# Designing an antibody against small, acid-soluble spore protein H

The target was small, acid-soluble spore protein H from Bacillaceae, or possibly one domain of it. The site spanned a helical stretch, neighbouring strands and the loops around them, mixing polar side chains with a hydrophobic patch.

Target sequence: MRQEVIIIDIQRAQEIMNATNKINVHYRGIPVYLQEVHTNTKTATILPLDELNNEQVVDLDGLFETGP

The starting binder was an antibody Fv: VH: QVQLVQSGAEVKKPGSSVKVSCKASGGTFSSHGISWVRQAPGQGLEWMGGISPSEGITNYAQKFQGRVTITADESTSTAYMELSSLRSEDTAVYYCARTTGYSTGRAFDYWGRGTLVTVSS VL: DIQMTQSPSTLSASVGDRVTITCRASEGIVFAVAWYQQKPGKAPKLLIYKASILQSGVPSRFSGSRSGTEFTLTISSLQPDDFATYYCQQHYNNRPTFGGGTKVEIK

The two are predicted to dock like this:
């Protein structure tokens, strides 16, 4: 099974935040909920879906979008 | 500090339209979303839609899709909500509210005082 | 849309009582729940966001919690200022929805 990943830039992160459909986002191979995008620092606040109490602020370039 | 000042109360006839304004001050307009929430007399809160001003992206509740138009003017830090084809059931207080970020789907940390729109014959 | 089922719709209580209000989401929403207080003739006021984080200036007698898709607002010792209507709201996606509200009345 081929796995496609798409790097998330600032504009795509904002589109994901405003999308009405589910968009799968990963950080270091872990599915995450994209809680907030910080455009001035190019970071995002995420919640790992396997560890909901571990809110993190990460660089946007560490985030990847995966296909269905 | 952050204030959302809404336009005044309106009395409208069925079939007409209303446009309510919401001027933001005391914060960065482009870094926060603005949503519109209405409340009919004696009823609960109902989200209508919102706008992310920096992206120009709008999202609408399905119930209002096609009747509501939400816009923003960054130069005046003002958001607008226009509701068309008014019915008596649209009589409500219409609030604007600021999101905690630029997205339309966040918590609402600051609210306007509300604009009463009365629709009657 | 994600439905937020809030209960009870009305609650009678005395000053000093512990008050608990519940919202259930129709699907998993992580911690994306806010709670609001509204008094007659006034706009809602944000109390809690991300299920359990108190907004600045909110008294510590208010707390929020999550168990799966069930979210709870607790007032540990009800004060006269707390007689109001309370709403939960999900902000998990870009179509936020509110619970039906809970009116807290004096017994």

Residues are numbered sequentially along each chain, not by an antibody numbering scheme. All structures and binding effects here were computed, and none was measured in an experiment. Each mutant was compared with its parent, the best design up to that point.

## Along the target's strands

Histidine in place of heavy-chain Arg106, in CDR-H3, was predicted to make the binder less sticky. The arginine had hydrogen-bonded to the backbone of target Gln35, whereas the mutant could not be placed with confidence. Histidine may have been too short to reach that backbone.

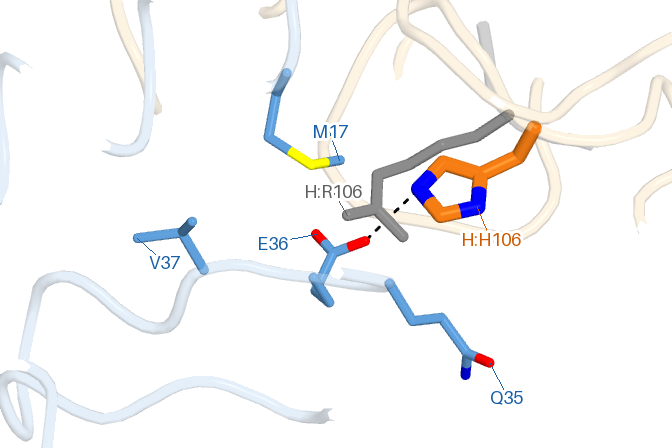
Histidine in place of heavy-chain Arg106 near target Met17, Gln35, Glu36 and Val37, with the old side chain gray, the new one orange and target residues blue. Only one of the repeated predictions is pictured each time, with dashes for its possible hydrogen bonds; the description keeps to bonds found in a majority of the models.

Binding was evaluated for phenylalanine in place of light-chain Val30, in CDR-L1, which hurt it in the prediction. The valine had rested against a hydrophobic patch formed by target Tyr33, Leu47 and Leu52. No reliable pose emerged for the mutant, and a rigid ring may have fitted that patch poorly.

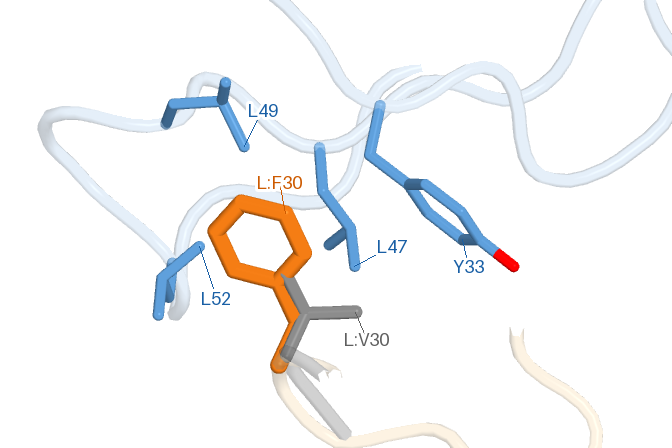
Phenylalanine in place of light-chain Val30, overlaid on the parent's pose, with target Tyr33, Leu47, Leu49 and Leu52.

The next mutant combined aspartate in place of heavy-chain Ile57, valine in place of heavy-chain Ser103, alanine in place of light-chain Val30 and leucine in place of light-chain Tyr92. The predicted effect was detrimental. The original residues had touched target Asn18, Met17, the hydrophobic patch and Tyr33, respectively. With the new pose uncertain, no single substitution could be blamed.

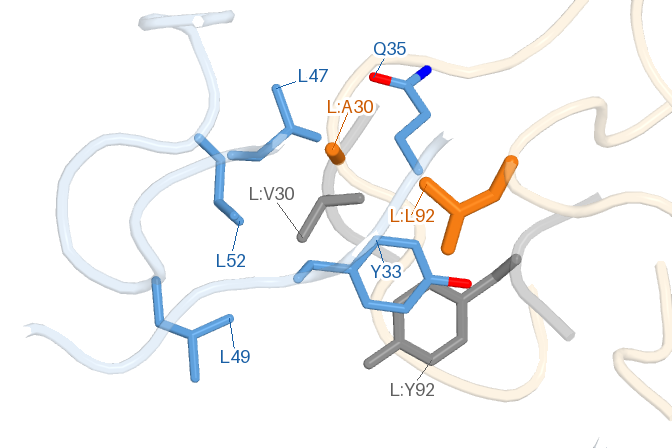
Alanine in place of light-chain Val30 and leucine in place of light-chain Tyr92, with target Tyr33, Gln35, Leu47, Leu49 and Leu52.

The mutant with isoleucine in place of light-chain Val30 was expected to bind less strongly. Isoleucine adds only one carbon, yet valine's fit against the patch gave way to an uncertain pose. Hydrophobicity alone was apparently not enough.

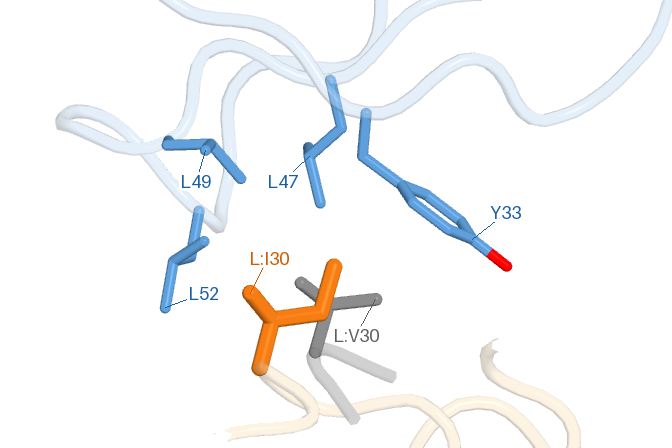
Isoleucine in place of light-chain Val30, with target Tyr33, Leu47, Leu49 and Leu52.

## Across the helix and strands

Tyrosine in place of heavy-chain Ile57, histidine in place of heavy-chain Thr100, tyrosine in place of light-chain Lys50 and glycine in place of light-chain His91 together lowered predicted stickiness. Ile57 had contacted target Asn18, Thr100 had no consistent contact, and His91 had only grazed target Tyr33. Lys50 had lain against target Gln35 and formed a salt bridge with target Glu55, which neutral tyrosine cannot do. That loss was one possible cause, but the mutant had no dependable pose to inspect.

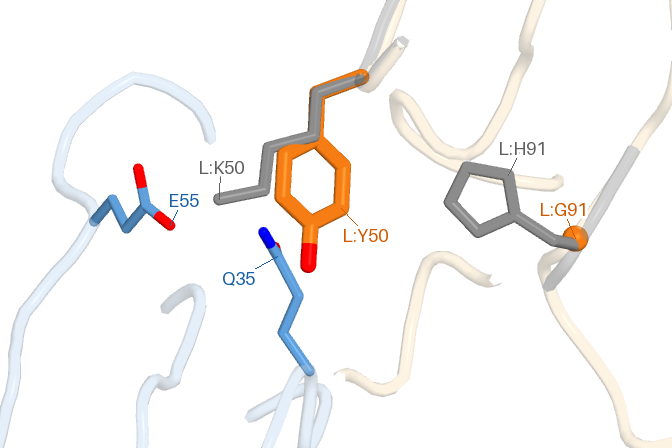
Tyrosine in place of light-chain Lys50 and glycine in place of light-chain His91, overlaid on the parent's pose, with target Gln35 and Glu55.

Leucine in place of heavy-chain Ile57, in CDR-H2, also hurt modelled binding. The isoleucine had sat against target Asn18 on the helix, while the mutant's position was unresolved. The two side chains are isomers, so branching may have mattered more than size.

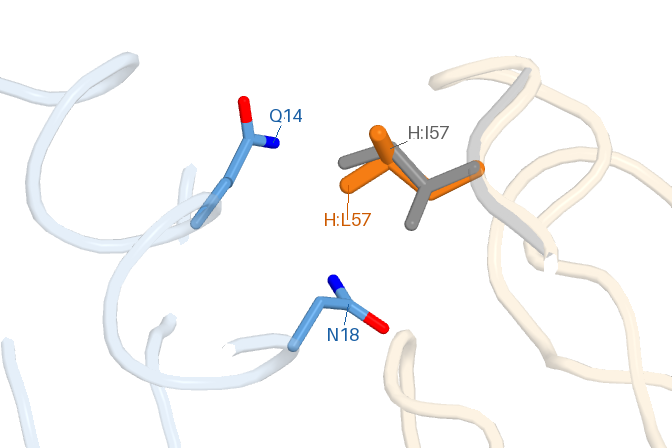
Leucine in place of heavy-chain Ile57, overlaid on the parent's pose, with target Gln14 and Asn18.

The computed effect of isoleucine in place of heavy-chain Ser103, in CDR-H3, was unfavorable. Serine had nestled against target Met17. A hydrophobic partner might seem to suit methionine, but no convincing complex formed, perhaps because the spot needed something small and polar.

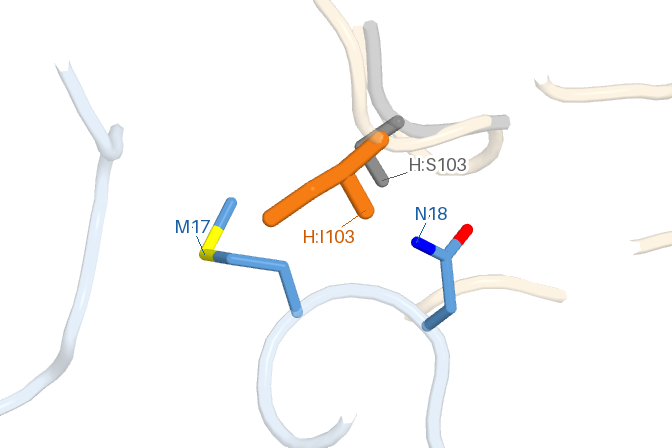
Isoleucine in place of heavy-chain Ser103, overlaid on the parent's pose, with target Met17 and Asn18.

With asparagine in place of light-chain Tyr92, in CDR-L3, the binder was predicted to hold less tightly. The tyrosine had lain against target Tyr33 and hydrogen-bonded to it through its own backbone. Asparagine keeps the backbone atoms but loses the ring, so the mutant's uncertain pose suggested that the ring mattered.

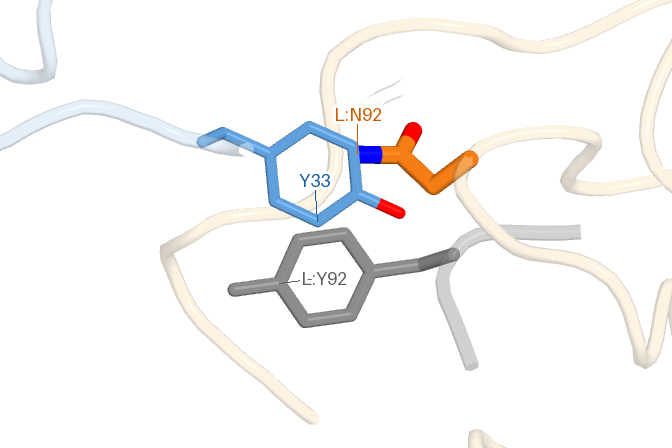
Asparagine in place of light-chain Tyr92, with target Tyr33.

## The end of the helix

Glycine in place of heavy-chain Ser103 left the binder less sticky in the model. It removed the side chain beside target Met17, and no trustworthy pose was found. Both enlarging and removing serine had now cost its hydroxyl group, a possible common cause.

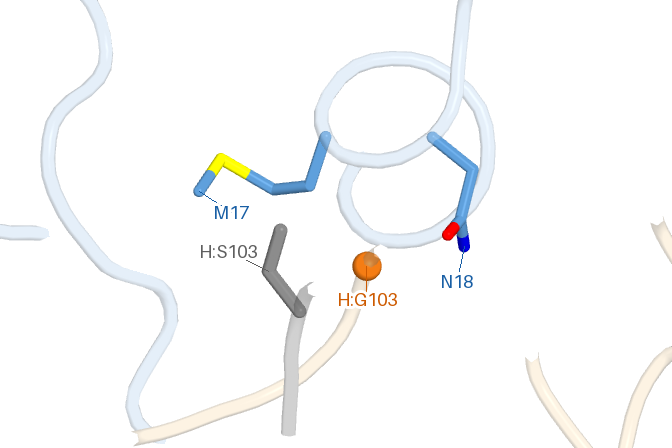
Glycine in place of heavy-chain Ser103, with target Met17 and Asn18.

Alanine in place of light-chain Asn94, in CDR-L3, greatly helped predicted binding, and this mutant became the parent. The asparagine had touched target Asn18 and hydrogen-bonded to the backbone of target Met17, Asn18 and Ala19. Alanine kept the Asn18 contact and formed a backbone-to-backbone hydrogen bond with Ala19. The smaller side chain may have let the loop settle closer, outweighing the lost bonds.

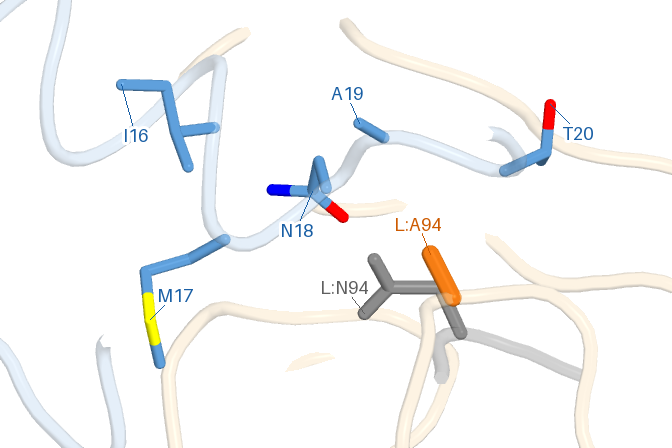
Alanine in place of light-chain Asn94, with target Ile16, Met17, Asn18, Ala19 and Thr20.

Next came lysine in place of heavy-chain Asn59, phenylalanine in place of heavy-chain Tyr102, leucine in place of light-chain Ala94 and serine in place of light-chain Arg95. Their predicted effect was severely detrimental. In the parent, Asn59 had hydrogen-bonded to the backbone of target Asn18, both Asn59 and Arg95 had touched target Thr20, and Tyr102 had merely brushed target Gln14 and Asn18. The mutant lacked a credible pose. Crowding at light-chain position 94 was plausible but was not tested alone.

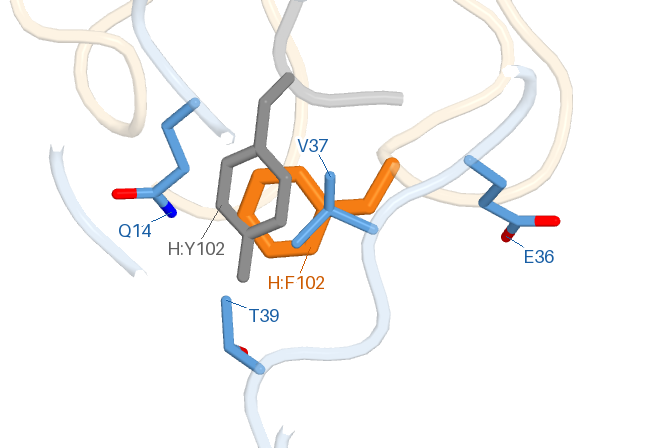
Phenylalanine in place of heavy-chain Tyr102, overlaid on the parent's pose, with target Gln14, Glu36, Val37 and Thr39.

## The hydrophobic patch and CDR-H2

A mutant with isoleucine in place of heavy-chain Pro53, serine in place of heavy-chain Glu55, leucine in place of light-chain Val30 and methionine in place of light-chain Ala32 was expected to bind more strongly. All four substitutions were carried forward.

On the light chain, Leu30 kept target Tyr33 and Leu52 and traded Leu47 for Leu49, while Phe31 picked up Leu47. Met32 pressed against target Tyr33, which alanine had hardly reached. On the heavy chain, position 53 still had no steady contact, and Ser55 touched target Gln14 as glutamate had.

Elsewhere, heavy-chain Tyr102 and Arg106 gained hydrogen bonds to target Glu36 and Leu34, respectively, while a few contacts disappeared, including light-chain Ala94's backbone bond. Fuller coverage of the patch may have helped, though no substitution could be credited individually.

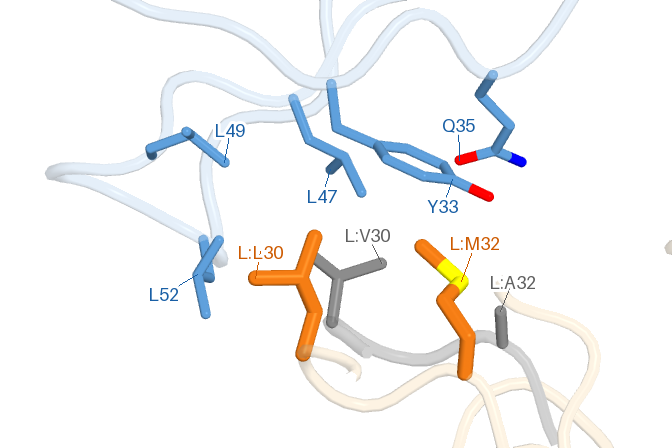
Leucine in place of light-chain Val30 and methionine in place of light-chain Ala32, with target Tyr33, Gln35, Leu47, Leu49 and Leu52.

## CDR-H3 and CDR-L3

Glycine in place of heavy-chain Ser103, tried in this new parent, again reduced predicted stickiness. Here serine had both touched target Met17 and hydrogen-bonded to its backbone, while glycine only skimmed target Asn18. Light-chain Leu30 also lost target Leu52, although light-chain Met32 gained target Gln35. The result supported a role for serine's hydroxyl.

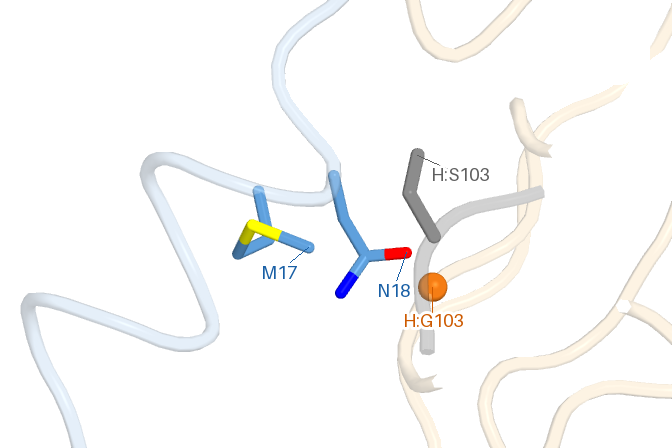
Glycine in place of heavy-chain Ser103, with target Met17 and Asn18.

Binding was computed for arginine in place of heavy-chain Tyr102, which helped, giving a new parent. Tyrosine had leaned on target Gln14 and Met17 and bonded through its backbone to target Glu36. Arginine kept that bond and added another from its backbone to target Asn18. Its side chain lay along target Glu36 and Thr39, hydrogen-bonding to Thr39 and the backbone of target Val37. A long, flexible hydrogen-bond donor seemed to suit this polar edge better than a ring.

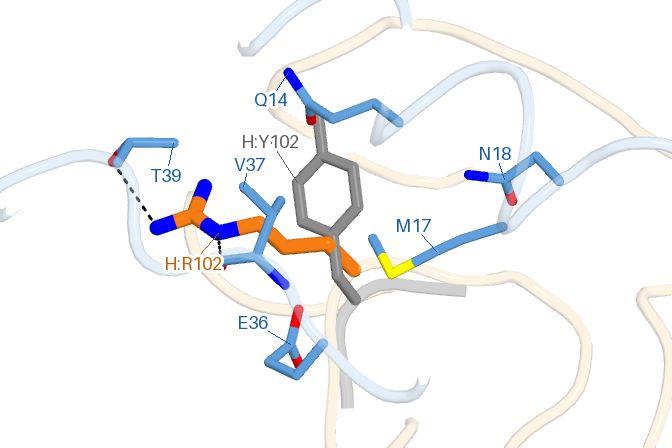
Arginine in place of heavy-chain Tyr102, with target Gln14, Met17, Asn18, Glu36, Val37 and Thr39.

The mutant with valine in place of light-chain His91 was predicted to bind far less strongly. Both residues made only glancing contact with target Tyr33, so direct contacts did not explain the drop. Heavy-chain Ser54 lost its hydrogen bond to target Gln14, and heavy-chain Arg102 lost those to target Asn18 and Val37, despite gains around target Met17, Ala19 and Thr20. Histidine may have supported the arrangement of the loops.

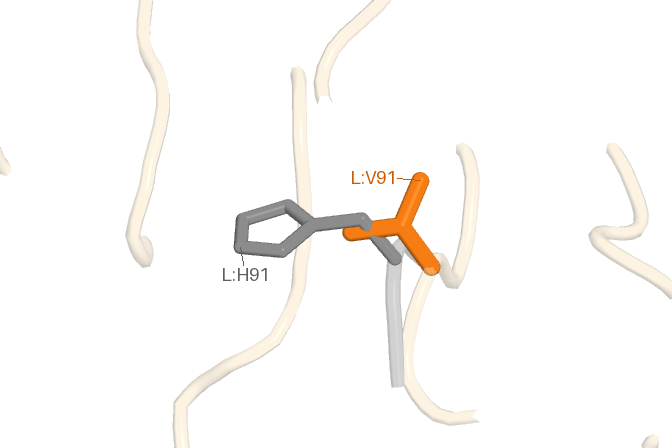
Valine in place of light-chain His91, with no target residue close enough to be drawn.

## What the target wanted

The best design overall carried heavy-chain Ile53, Ser55 and Arg102 with light-chain Leu30, Met32 and Ala94. It had a confidently modelled interface and far better predicted binding than the starting antibody.

Final sequence: VH: QVQLVQSGAEVKKPGSSVKVSCKASGGTFSSHGISWVRQAPGQGLEWMGGISISSGITNYAQKFQGRVTITADESTSTAYMELSSLRSEDTAVYYCARTTGRSTGRAFDYWGRGTLVTVSS VL: DIQMTQSPSTLSASVGDRVTITCRASEGILFMVAWYQQKPGKAPKLLIYKASILQSGVPSRFSGSRSGTEFTLTISSLQPDDFATYYCQQHYNARPTFGGGTKVEIK

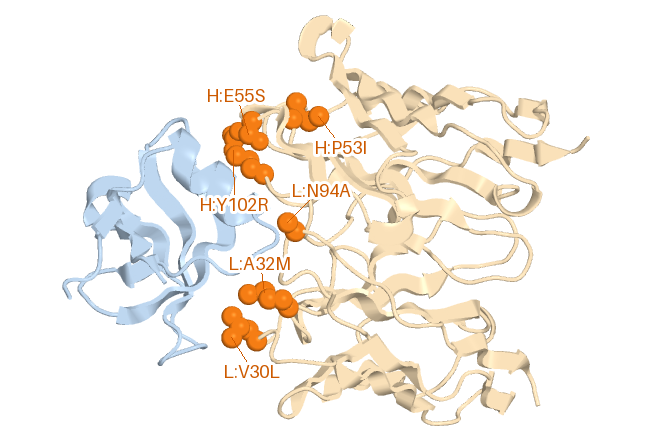
The final complex, with the target pale blue, the binder pale orange and side chains that differ from the start as orange spheres.

Around target Met17 and Asn18, the predictions favored small side chains: alanine at light-chain 94 and serine at heavy-chain 103, with isoleucine retained at heavy-chain 57. Along the strand from target Tyr33 toward Thr39, they favored arginines at heavy-chain 102 and 106, long enough to hydrogen-bond to the target's backbone.

Over target Tyr33 and the nearby leucines, the favored design placed light-chain Leu30, Phe31, Met32 and Tyr92, though leucine and methionine were only tested as part of a group. It also kept light-chain Lys50 paired with target Glu55.

On the light chain, the predictions argued against phenylalanine or isoleucine at 30, asparagine at 92 or 94, and valine at the seemingly peripheral 91. On the heavy chain, they disfavored leucine at 57, glycine or isoleucine at 103, and histidine at 106.